# A helical minibinder against a DjlA N-terminal domain

The binder covered a mostly helical surface of its target, a co-chaperone DjlA N-terminal domain-containing protein from unclassified Acidobacteriota. That surface combined a methionine-rich hydrophobic patch, a loop with exposed backbone and several charged side chains.

Target sequence: MASTRKKNTTRRATSAGRGARPRVLTVDQAIIAVLIGSMMANDHVSAEESERAHHVTWSMRRFRRRSGDTVGRLIGRVRERIVVEGPAAVVQQASKVIPAAMRPSVLAVAADLVLVDGTLQRQERQFLSELARQLKIAPALALQILKIVAIKNAI

Starting binder, 87 residues: DDDDDDDDDEIFSLLIEYGIISKKSFRYFSKNKKNIRKFIYLNLWGGDEKSIKLILKVLKKVKKKSKSVKEIIKHAKKVLRRVRRRR

Backbone model:
Amino acid sequence: MASTRKKNTTRRATSAGRGARPRVLTVDQAIIAVLIGSMMANDHVSAEESERAHHVTWSMRRFRRRSGDTVGRLIGRVRERIVVEGPAAVVQQASKVIPAAMRPSVLAVAADLVLVDGTLQRQERQFLSELARQLKIAPALALQILKIVAIKNAI
Amino acid sequence: DDDDDDDDDEIFSLLIEYGIISKKSFRYFSKNKKNIRKFIYLNLWGGDEKSIKLILKVLKKVKKKSKSVKEIIKHAKKVLRRVRRRR
């Protein structure tokens, strides 16, 4: 007859440990935080810009196969954090979490939302410049990304 | 229109009354009331049917509606139709 019977469930981390709410953004939350920050950098948020944010979000390879409820909860959680801590602080946190391979794509998506007609206002330029710096994107590459997005959005 | 400035306070009060603004968000909006419309658009951007209906209820209670409030109501109705089609 055996030998002790082991219960694998008791070897797992405690519920309190797993249920603790990390203050560090997930990658998905970080991407959404940049998108929200991009919308908030625009002085004239309108129905058109809200629709652009919707289409951009669900056209991204990362989000397009997820349910509306899942993405909606993600947006809601990040929105709540931004209104408590401020958009600049949360975008700064997001820049640290976004993997290096994704950073040029994230800048491009942010630029797409900000460069609505291919032009920049002062606040929008400051937002994109700071984002590129925080993402540690080489200045030449950041300029190329912004230039291409401006060309695309001009028509 | 001079009335556009006046509806920010009414919108803010109604959002508090209906529980859409939480205590966590109060500080942000009390410092930057001009961000109230951005907040409404963010709530519509990932909102479910219940939250969109609640926003519509709030906006329809605004006594004298600015151009921007009328635009948001139109957009919220569009978003609500989109969400209902997925049910």

All structures and binding outcomes here were computed, and none was measured.

Initially, the binder's third helix laid L42 and W45 on the hydrophobic patch, while its K38 and Y41 met the target's loop. The second helix lay near target V83, and the fifth reached target E51.

## 1. Y28R, K38Y and Y41F

With Y28R, K38Y and Y41F, the first variant ranked worse than the starting design. Binder R28 touched target V84 instead of M40 and P87, and binder Y38 hydrogen-bonded to the target backbone at N42 and D43 rather than M40 and N42. Binder F41 kept the tyrosine's packing but, lacking a hydroxyl, lost its bond to the backbone of target A47. Any of these could have contributed.

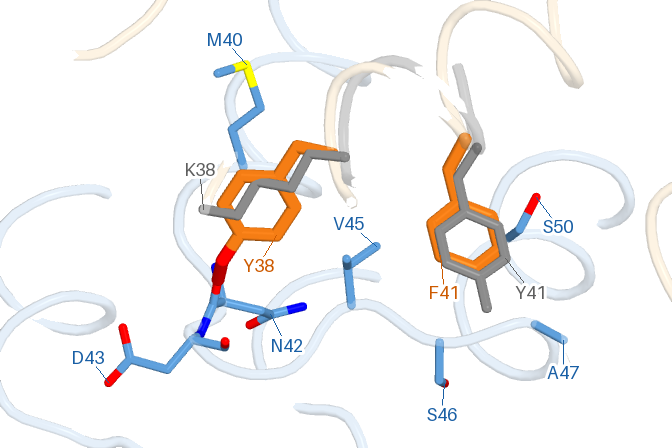
K38Y and Y41F beside target M40, N42, D43 and A47, with old side chains gray, new ones orange and target residues blue. Each close-up shows one of several predicted models, with close polar atoms joined by dashes; the text follows the consensus of the predictions, so the two can differ.

## 2. Y41N and R82Q

Y41N with R82Q made predicted binding far weaker, and the binder could not be placed reliably. Its Y41 had covered target V45, S46, A47 and S50, and its R82 had formed a salt bridge with target E51. The shorter, neutral amides probably could not replace the ring and the charge.

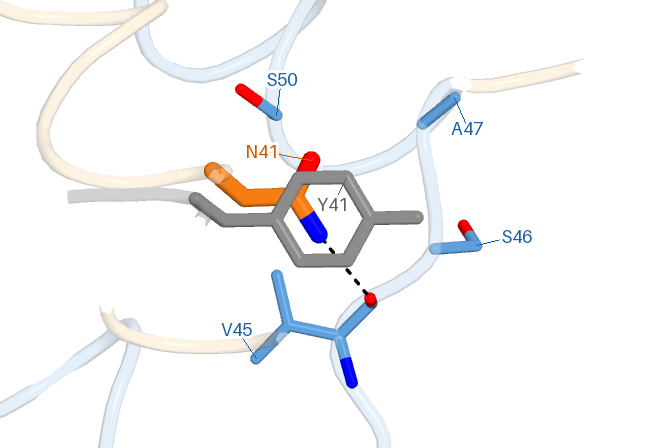
Y41N with target V45, S46, A47 and S50.

## 3. E71R, H75M and R82N

A variant carrying E71R, H75M and R82N ranked far worse, with no dependable binding geometry. Binder E71 had made no lasting contact, but binder H75 had hydrogen-bonded to target S50. Methionine is poorly suited to that bond, and asparagine cannot form a salt bridge with target E51, so the fifth helix may have lost its polar anchors.

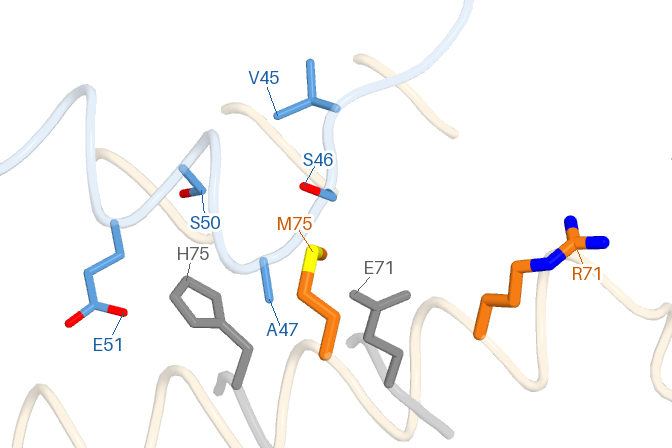
H75M and E71R near target A47, S50 and E51.

## 4. Y41R and K78I

The modelled interaction got weaker with Y41R and K78I. Binder R41 bonded to the backbone of target V45 but left A47 and S50, suggesting that a flexible chain covered this surface less well than a ring. Binder I78 lost the lysine's faint contact with target E51, and binder H75 came away from target S50 and E51.

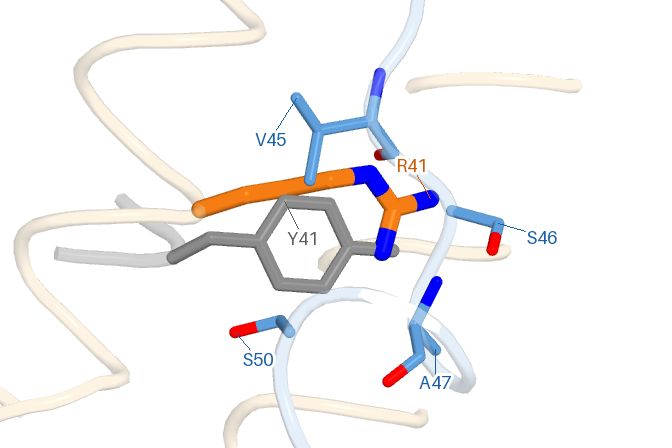
Y41R against target V45, S46, A47 and S50.

## 5. L42V

L42V alone left predicted binding about the same and was not kept. The smaller binder residue still touched target I36, M39 and R79, but lost M40 and a backbone hydrogen bond to R79. Those contacts were apparently dispensable while the other hydrophobic packing remained.

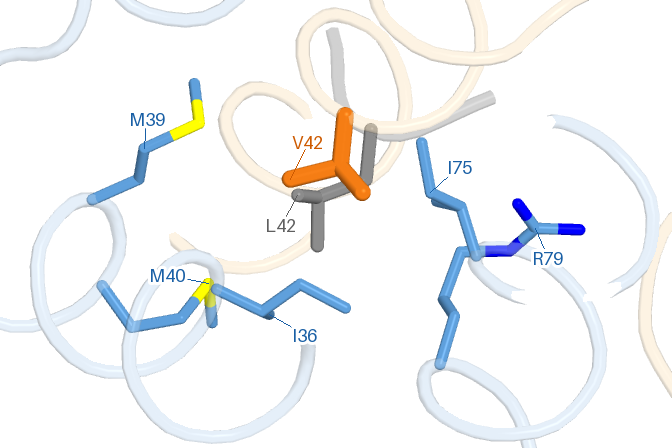
L42V among target I36, M39, M40 and R79.

## 6. R37K, Y41K and H75R

Combining R37K, Y41K and H75R gave a variant expected to be a much weaker binder, whose position on the target was uncertain. Binder R37 had had no regular partner. The likelier cause was replacing the binder rings at 41 and 75, both of which had rested on target A47 and S50, with flexible, charged chains.

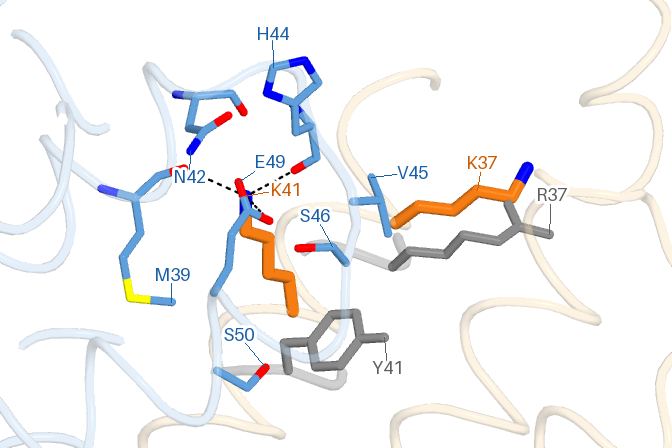
Y41K and R37K near target N42, V45, S46 and S50.

## 7. K24R, W45L and S51E

With K24R, W45L and S51E, the modelled interface improved, and this variant became the running best. Binder S51 had made no stable contact, whereas the new glutamate formed a salt bridge with target R79, which lost its hydrogen bond to binder N43. Binder L45 retained target M39, A53, H54 and I75 but gave up the tryptophan's reach to L35 and I36. Binder R24 lost the lysine's slight touch on target V84. The new charge pair was a plausible source of the gain, though it was not isolated.

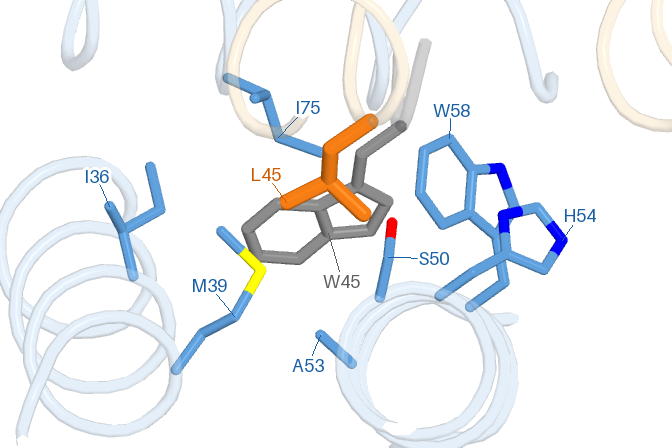
W45L among target I36, M39, A53, H54 and I75.

## 8. L45V and H75F

L45V with H75F ranked far worse than the running best and yielded no trustworthy placement. Valine may have been too short to reach the target's M39 and I75 as binder L45 had. Phenylalanine kept a ring at binder position 75 but could not hydrogen-bond to target S50.

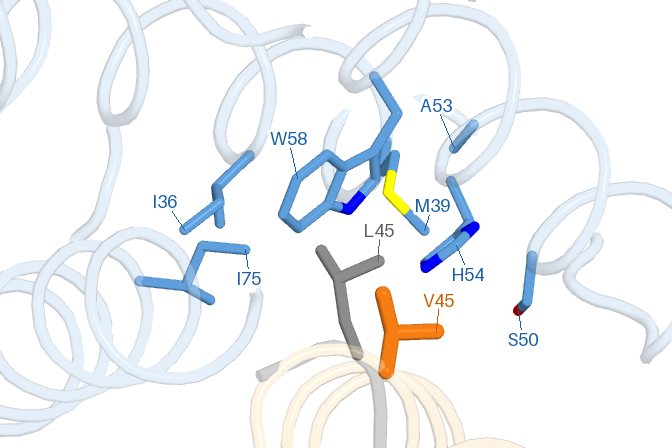
L45V with target M39, A53, H54 and I75.

## 9. S25V

Predicted binding was weaker after the single change S25V. Binder S25 had only grazed target V83 and V84, and the valine settled against V83. Elsewhere, binder Y28 lost target G86 and binder L45 lost target M39. The branched side chain may have nudged the binder out of position.

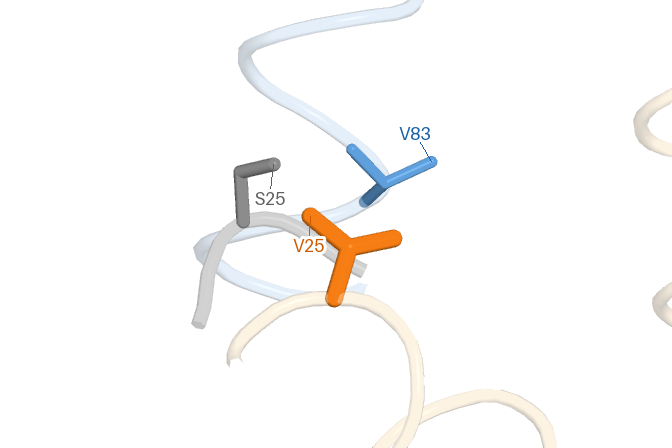
S25V beside target V83, with the old binder overlaid on the new pose.

## 10. K38R and R82P

The modelled interface deteriorated sharply with K38R and R82P. Binder R38 gained a salt bridge to target D43 but lost the lysine's bond to the backbone of M40. Binder P82 gave up the arginine's salt bridge to target E51 and hydrogen bond to H54. Proline also lacks the backbone NH that a helix needs, so it may have distorted the fifth helix.

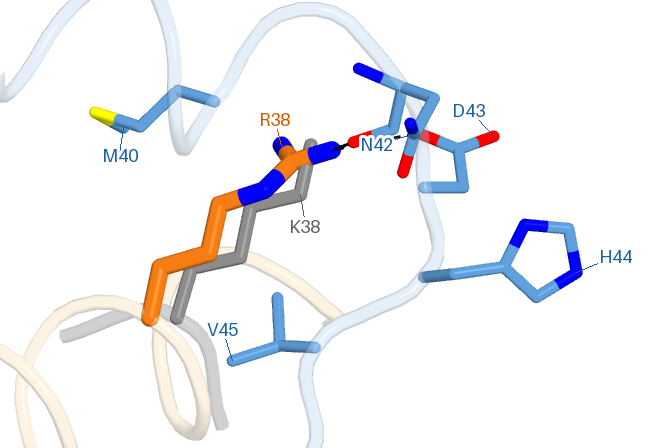
K38R near target M40, N42, D43 and V45.

## 11. F29L and N43Y

F29L and N43Y together ranked better and were carried forward. Binder F29 had rested on target M40 and V83, whereas leucine only brushed V83. Binder Y43 lay against target R79, as the asparagine had. A ring offers arginine a broader surface, which may have helped, but the contacts gave no clear explanation and neither change was tried alone.

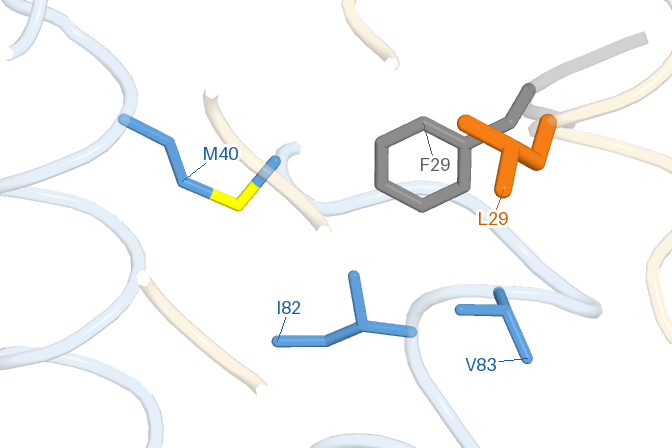
F29L near target M40, I82 and V83.

## 12. D1G

D1G strengthened the modelled interaction and joined the running best. Neither residue at the binder's N-terminus held any contact with the target. Binder R24 and Y28 gained packing on target V84, and binder S25 on V83, while other contacts were lost, including a backbone bond from binder Y28 to target V83. How the distant change helped was unclear.

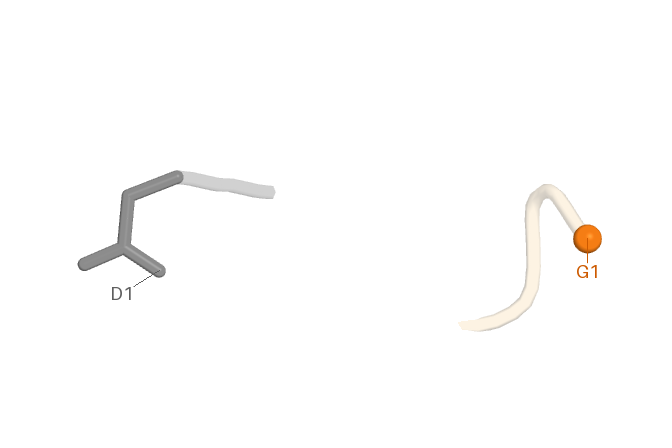
D1G, with the old binder overlaid on the new pose and no target residue close enough to draw.

## 13. I72L

The I72L variant ranked level with the running best and was not adopted. Neither isomer engaged the target, consistent with a conservative change outside the interface. Binder L42 lost its contact with target M39 at no evident cost.

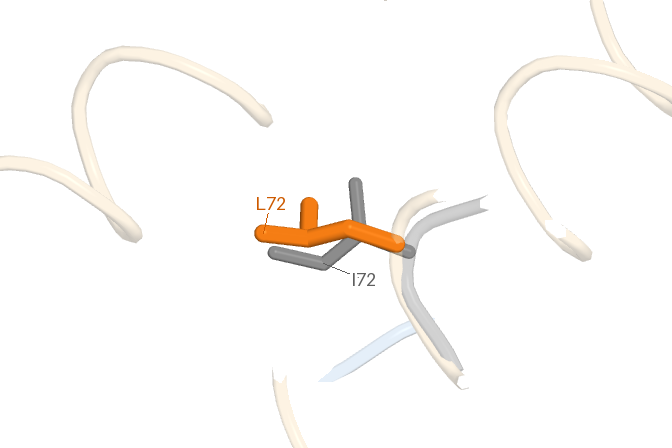
I72L, with no target residue close enough to draw.

## 14. E51D

Changing the binder's glutamate, E51D, made predicted binding far weaker. The glutamate had paired with target R79, despite the like charge of target E80 nearby. Aspartate, equally charged but one methylene shorter, made no persistent contact, and binder R24 and Y28 also slipped off target V84. Reach therefore appeared to matter as well as charge.

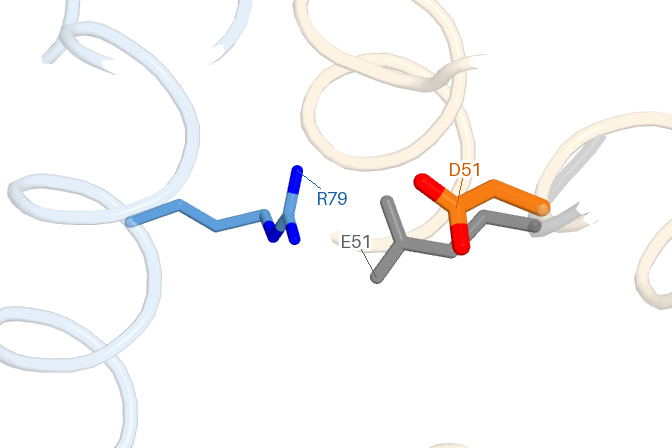
Binder E51D opposite target R79.

## 15. S25V, F26Y and L42V

Together, S25V, F26Y and L42V ranked far worse. Binder V25 touched target V83 as serine had, position 26 stayed out of contact, and binder V42 again lost target M40. Binder Y28 lost target V84, E85 and G86. This echoed its loss of G86 with S25V alone, making that change a suspect, though the others may have added to the cost.

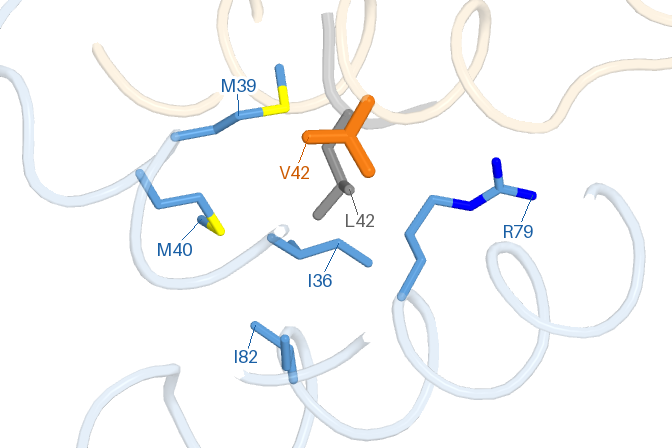
L42V with target I36, M39, M40, R79 and I82.

## 16. S13D, K38P and H75Y

The variant with S13D, K38P and H75Y was expected to be a far weaker binder. Binder position 13 remained out of contact. Binder Y75 exchanged the histidine's bond to target S50 for bonds to target E51. Binder P38 touched only target V45, losing the backbone bonds to M40 and N42, and may have bent the third helix. Contacts of binder Y28 and L29 were also lost.

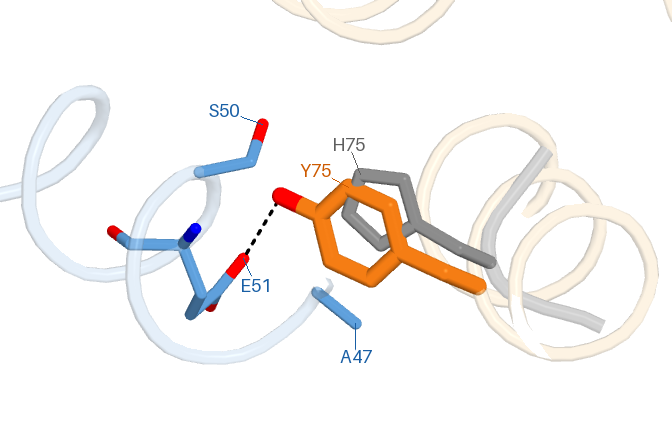
H75Y against target A47, S50 and E51.

## What the predictions favor

The best design overall was variant 12, carrying D1G, K24R, F29L, N43Y, W45L and S51E. It ranked far better than the start, with a confidently predicted interface.

Final binder: GDDDDDDDDEIFSLLIEYGIISKRSFRYLSKNKKNIRKFIYLYLLGGDEKEIKLILKVLKKVKKKSKSVKEIIKHAKKVLRRVRRRR

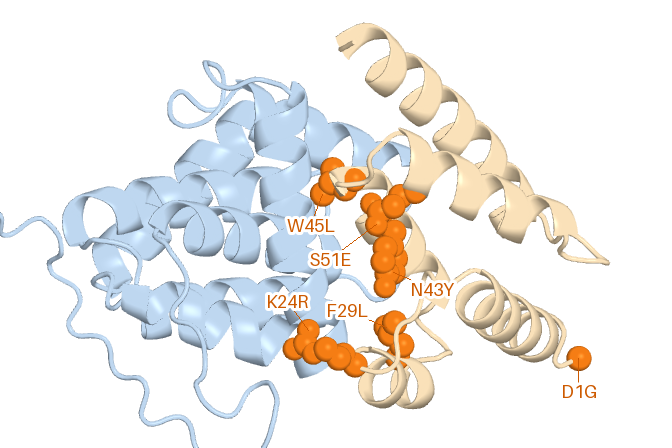
The final complex, with the target pale blue, the binder pale orange and side chains that differ from the start as orange spheres.

The predictions favored hydrophobic binder residues at 42 and 45 over the patch formed by target I36, M39, M40 and I75. Leucine served at both, with valine tolerated alone only at 42. Near target V83 and V84, they favored a small serine at binder 25 and retained Y28. Target R79 was best met by a glutamate at binder 51, with binder Y43 packed alongside.

Around the polar rim, the favored binder kept K38 for the backbone of target M40 and N42, Y41 for A47, H75 for S50, and R82 for target E51 and H54. Every variant that replaced one of these ranked worse, although always with other changes present. On this evidence, the choices to avoid were aspartate at binder 51, valine at 25, proline in the contacting helices, and side chains that give up those polar anchors.